Mutational analysis of a minibinder against RuvC

The target is the bacterial crossover junction endodeoxyribonuclease RuvC: MSSARWLRKSFSRSREKNNDPRPEMIILGIDPGLTTTGFGGIRCVHTTPSLITCGSIKTSPREHISRRLFQIHTDINTVINSLRPDLIAVEKAFSLVRYPRAGILLGGVLGIIYLSVFNQNVPMIELTPKEIKNALAGYGGAGKLQIKSAIKRALGVTNIHSSHASDALAVALTAFYRERGRRNR

The starting design is a 68-residue minibinder: MILYLSHNGKIYKFKDVEEAQKALEENPELSGFVVNVDPDGKELSKEEKDKYLEALEILEKKRDELLK

The site centres on an exposed target strand, L51 to K58, which pairs with the binder's third strand through backbone hydrogen bonds. On one side, the binder's first two strands meet target W6 and the helix bearing D75 and T78. On the other, its second helix follows the target loop from G156 to S162.

All structures and binding effects described here are computed, not measured. Each trial mutates the template, the best design so far. Mutated residues belong to the binder, and the residues they touch belong to the target.

1. Y52F removes the hydroxyl from a second-helix tyrosine with no stable target contact. Predicted binding is essentially unchanged, and the template is kept. F52 also stays clear of the target, suggesting that the hydroxyl matters little.

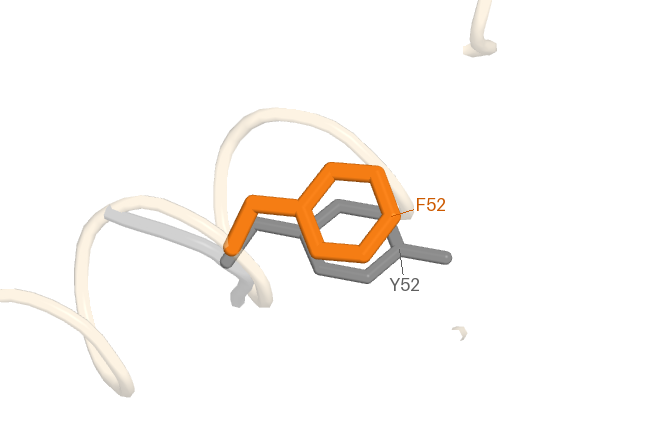
Y52F, with the old side chain gray and the new orange; target residues, blue in close-ups, are too distant to appear here. These views use one predicted model apiece and draw its polar contacts as dashes; the description keeps to bonds found in a majority of the models.

2. Y4V replaces a first-strand tyrosine that rests against W6. The mutation is expected to help and enters the template. V4 has no lasting target contact, so the interface does not explain the gain, although valine's preference for strands may contribute.

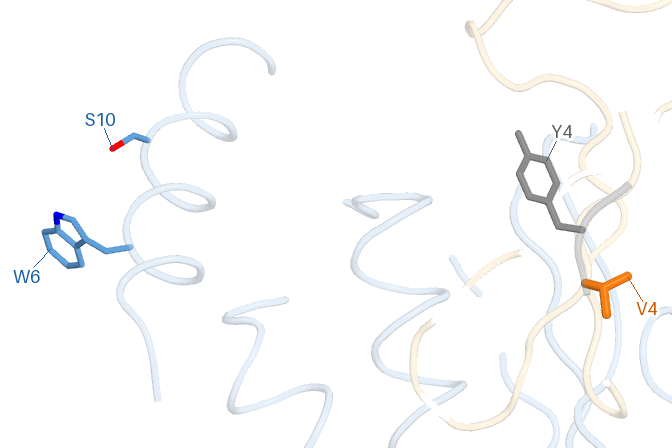
Y4V beside target W6 and S10.

3. K13E alters a second-strand residue with no regular partner, while F33V shrinks a third-strand residue whose backbone pairs with S56. Predicted binding is stronger, and both are carried forward. V33 preserves the pairing, E13 remains unengaged, and hydrogen bonds appear elsewhere with target T53 and R43. The strand may sit better, but neither mutation can be credited alone.

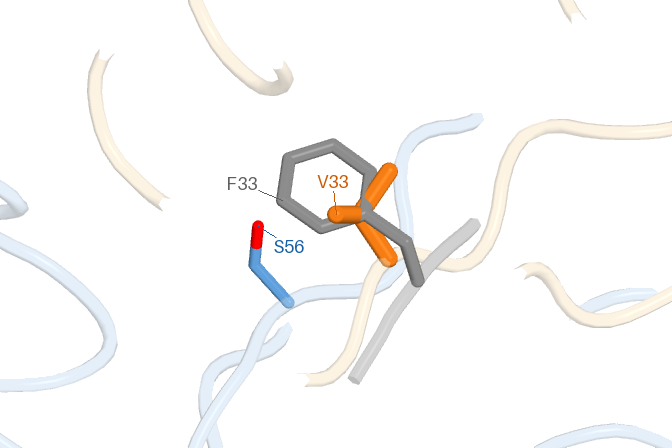
F33V with target S56.

4. L53F enlarges a second-helix leucine that touches V157. Predicted binding is much weaker, so leucine stays. The ring reaches L51, C54, V157, I160 and L169, but the binder's first strand loses contacts with the target helix. Extra bulk here probably disturbs the fit elsewhere.

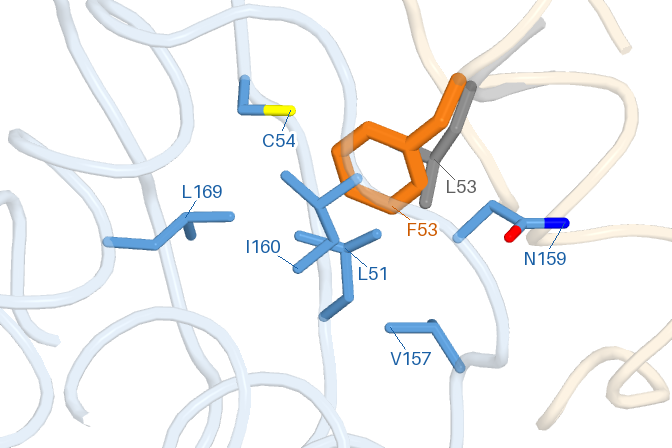
L53F among target L51, C54, V157, I160 and L169.

5. G32I, at a third-strand glycine that grazes S56, I57 and D75, is combined with L53F, next to V157. The pair is expected to hurt and is dropped. I32 lies against F39, I57 and D75, and F53 repeats its earlier contacts. The penalty is smaller than for L53F alone, so isoleucine may partly compensate by filling space.

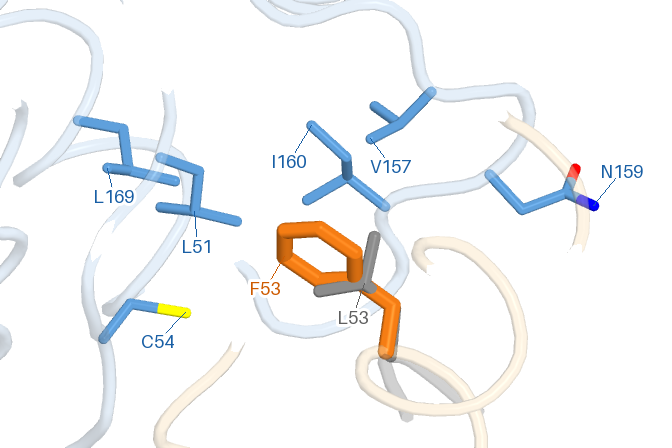
L53F in the double mutant, with target L51, C54, V157, I160 and L169.

6. L67F changes a leucine at the end of the second helix that touches K58 and hydrogen-bonds to R62 through its backbone. Predicted binding is far weaker than the template's. The binder adopts a different pose, with F67 against F70 and Q71, suggesting that the ring suits the original site poorly.

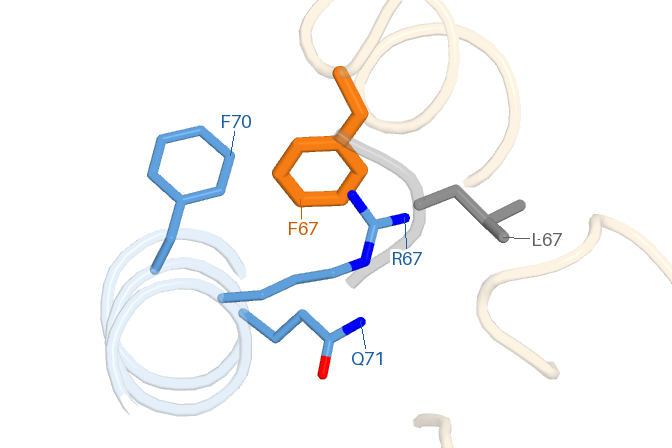
L67F with target R67, F70 and Q71, the old binder superposed on the new pose.

7. G32I, at the glycine skimming S56, I57 and D75, now accompanies K49L. This second-helix lysine touches V157 and hydrogen-bonds to the backbone of L155 and G156. Predicted binding is weaker, and the template stands. In a shifted pose, I32 takes over the S56 pairing from binder V33, and L49 meets L51 and V157. Leucine cannot replace lysine's hydrogen bonds, which may account for part of the loss.

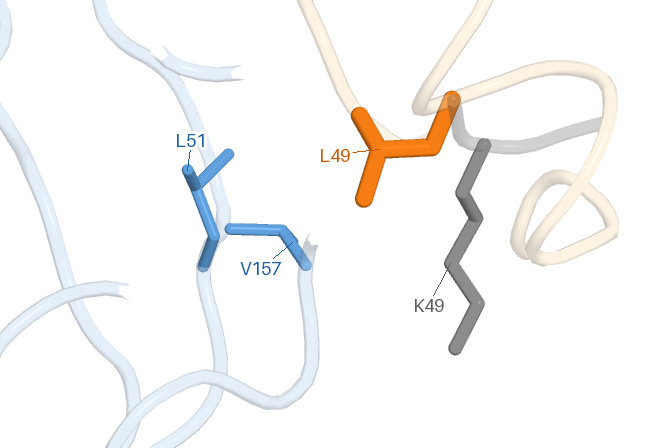
K49L with target L51 and V157, the old binder superposed on the new pose.

8. D50E lengthens a second-helix aspartate hydrogen-bonded to T158, and E57H replaces a glutamate lying against H161. Together they are expected to hurt greatly, and neither is kept. E50 retains the bonds and adds V157, while H57 still meets H161. Binder V35 and K46 lose some packing, but the contacts do not readily explain so large a penalty.

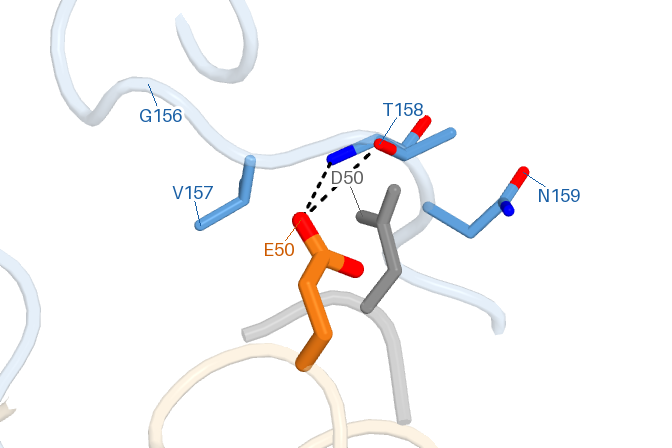
D50E beside target G156, V157, T158 and N159.

9. V35P alters a third-strand valine that bonds through its backbone to T53 and C54, and L56F enlarges a helix residue touching C54, G55 and S162. Predicted binding is much weaker, and both are discarded. The variant cannot be placed reliably on the target. Proline lacks the amide hydrogen used in strand pairing, a plausible cause, though crowding by F56 may contribute.

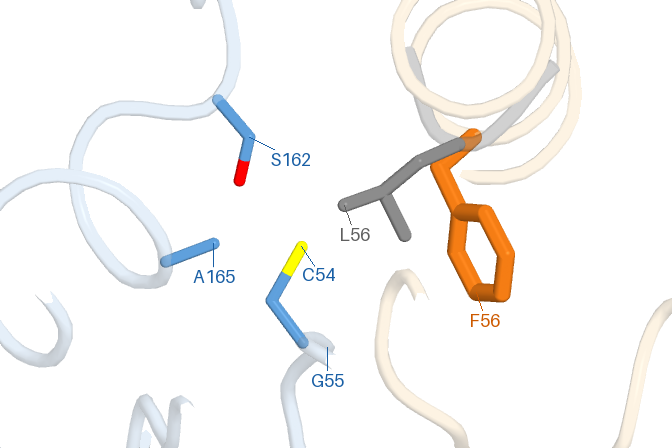
L56F with target C54, G55, S162 and A165, the variant superposed on the earlier pose.

10. E60D shortens a second-helix glutamate that hydrogen-bonds to S56 and S162. This is expected to hurt, so glutamate remains. D60 keeps S162 and touches K58, but loses S56 as the pose shifts. Aspartate seems too short to bridge the serines.

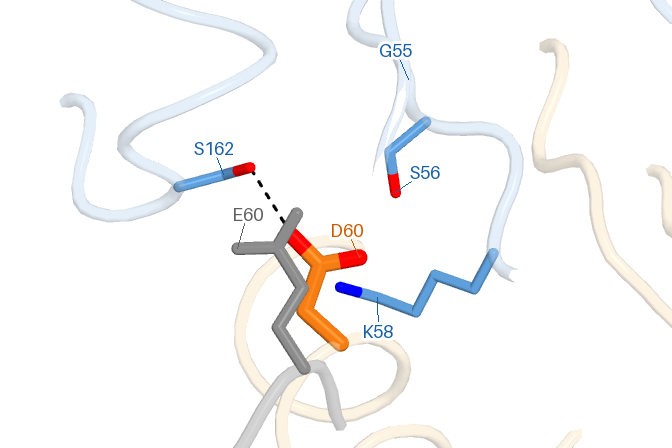
E60D with target G55, S56, K58 and S162.

11. V33Q puts a longer, polar side chain where the binder's backbone pairs with S56. Predicted binding weakens sharply, and valine is retained. Q33 loses the pairing and only brushes its neighbours, including F39 and D75. Glutamine probably supports the strand geometry less well than β-branched valine.

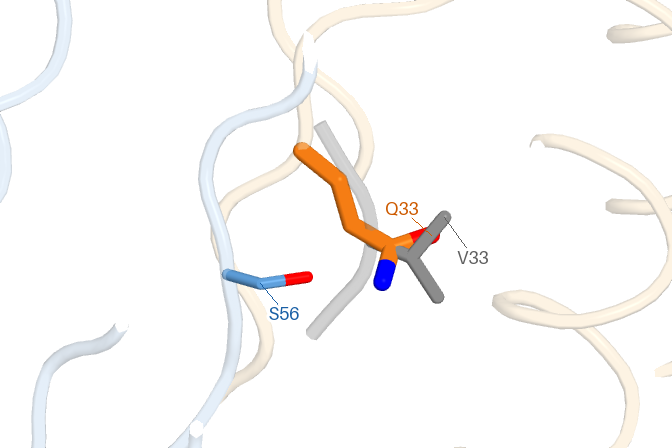
V33Q beside target S56.

12. H7A truncates a first-strand histidine that touches Q71 and makes a backbone hydrogen bond to T74. P39E replaces a loop proline whose backbone bonds to R43. The combination is expected to hurt severely and is rejected. No dependable pose emerges, so lost histidine packing and a looser loop are only possible explanations.

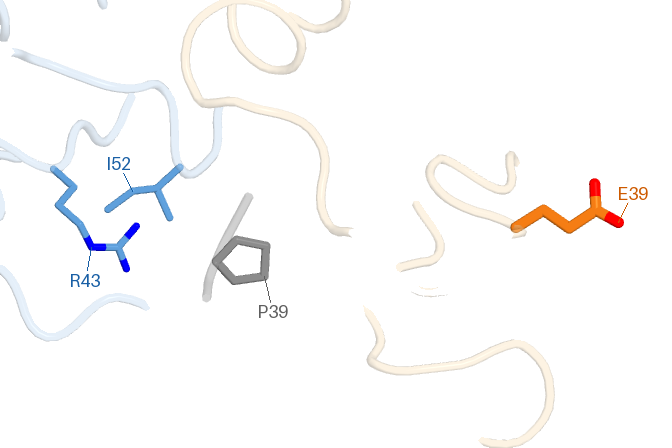
P39E with target R43 and I52, the variant superposed on the earlier pose.

13. G9H changes a loop glycine lightly touching T74 and T78, while R63T removes a helix arginine that bonds to S56 and leans on K58. Predicted binding is far weaker, leaving the template unchanged. The pose shifts, and neither new residue holds a target contact. Threonine probably lacks the necessary reach, and histidine may strain the turn.

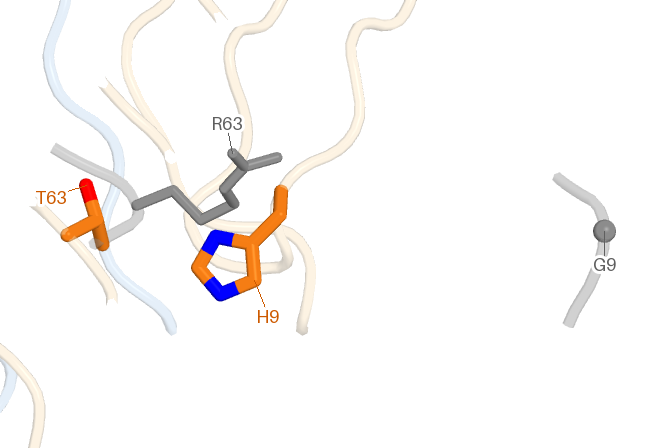
R63T and G9H, the old binder superposed on the new pose, with no target residue near enough to draw.

14. H7Y replaces the histidine contacting Q71 and T74, and V33R the valine paired with S56. These mutations are expected to hurt considerably and are set aside. Y7 disengages, while R33 reaches F39, T78 and V79 and bonds to S82. Backbone pairing with target S56 and K58 disappears, which likely outweighs the added contacts.

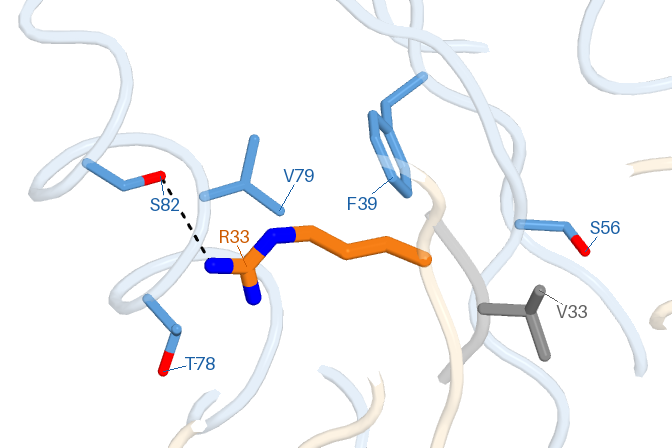
V33R among target F39, S56, T78, V79 and S82.

15. I2E and V4F change first-strand residues that have no persistent target contact. Predicted binding is stronger, and this variant becomes the template. E2 remains free, F4 meets W6, and binder S6, N8 and G9 gain contacts with the target helix. Aromatic packing may help, but tyrosine also touches W6 and fares worse than valine, so the absent hydroxyl or E2 could be responsible.

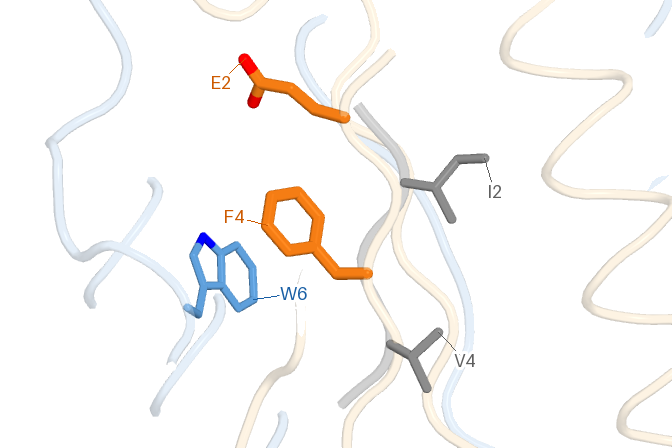
V4F and I2E with target W6, the old binder superposed on the new pose.

16. V35S replaces the valine that nestles against C54 and bonds through its backbone to T53 and C54. Much weaker binding is predicted, and valine stays. S35 merely skims I52, T53 and C54. Serine can form the same backbone bonds in principle, so their loss suggests that valine's nonpolar, branched side chain holds the strand in place.

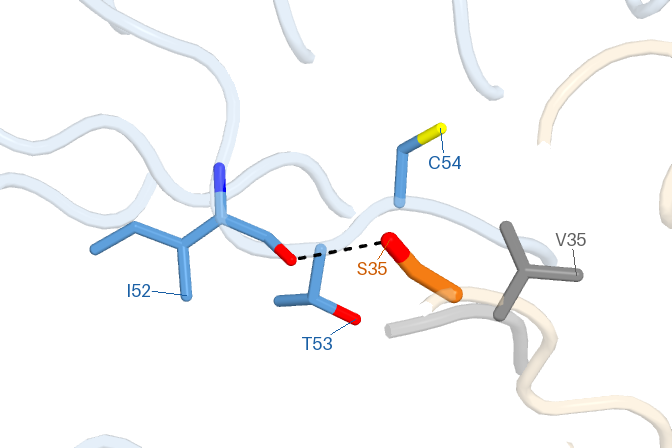
V35S beside target I52, T53 and C54.

17. V35S, opposite T53 and C54, is paired with L67F, at the leucine contacting K58 and R62. The pair is expected to hurt greatly and is not adopted. S35 makes only glancing contacts, while F67 lies along K58, T59 and S60. Serine alone carries a large penalty, which the ring apparently cannot offset.

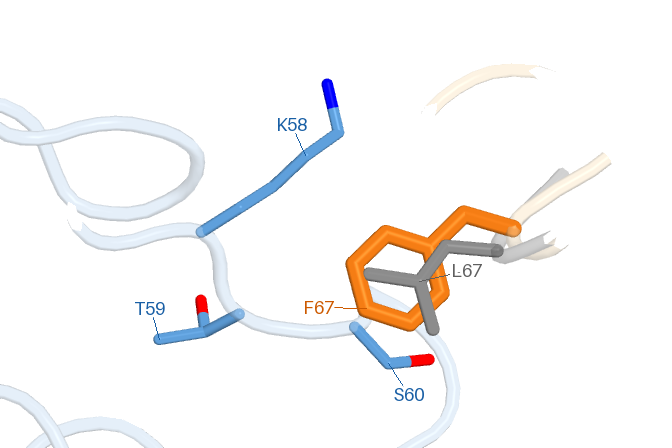
L67F with target K58, T59 and S60.

The best design, from trial 15, carries I2E, Y4F, K13E and F33V and is predicted to bind far more strongly than the start: MELFLSHNGKIYEFKDVEEAQKALEENPELSGVVVNVDPDGKELSKEEKDKYLEALEILEKKRDELLK

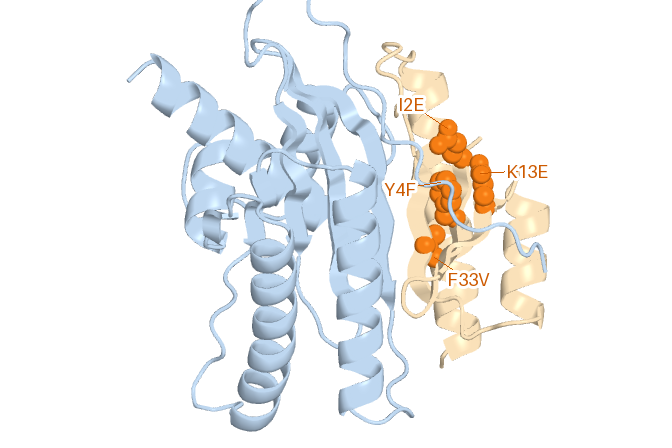
The final complex, with the target pale blue, the binder pale orange and side chains that differ from the start as orange spheres.

The predictions favor, above all, continuous backbone pairing of binder residues 31 to 38 with target L51 to K58, supported by compact, nonpolar valines at 33 and 35. On the binder's helix, they favor leucine at 53 and a glutamate at 60 long enough to bridge target S56 and S162. Evidence from paired mutations is less direct, but supports keeping binder K49, D50 and R63 as hydrogen-bonding side chains, H7 and G9 beside the target helix, and F4 against target W6. The predictions disfavor proline or polar side chains at the paired valines, and phenylalanine at binder positions 53 or 67. Added side-chain contacts are not expected to help when they displace the strand pairing or disturb the surrounding fit.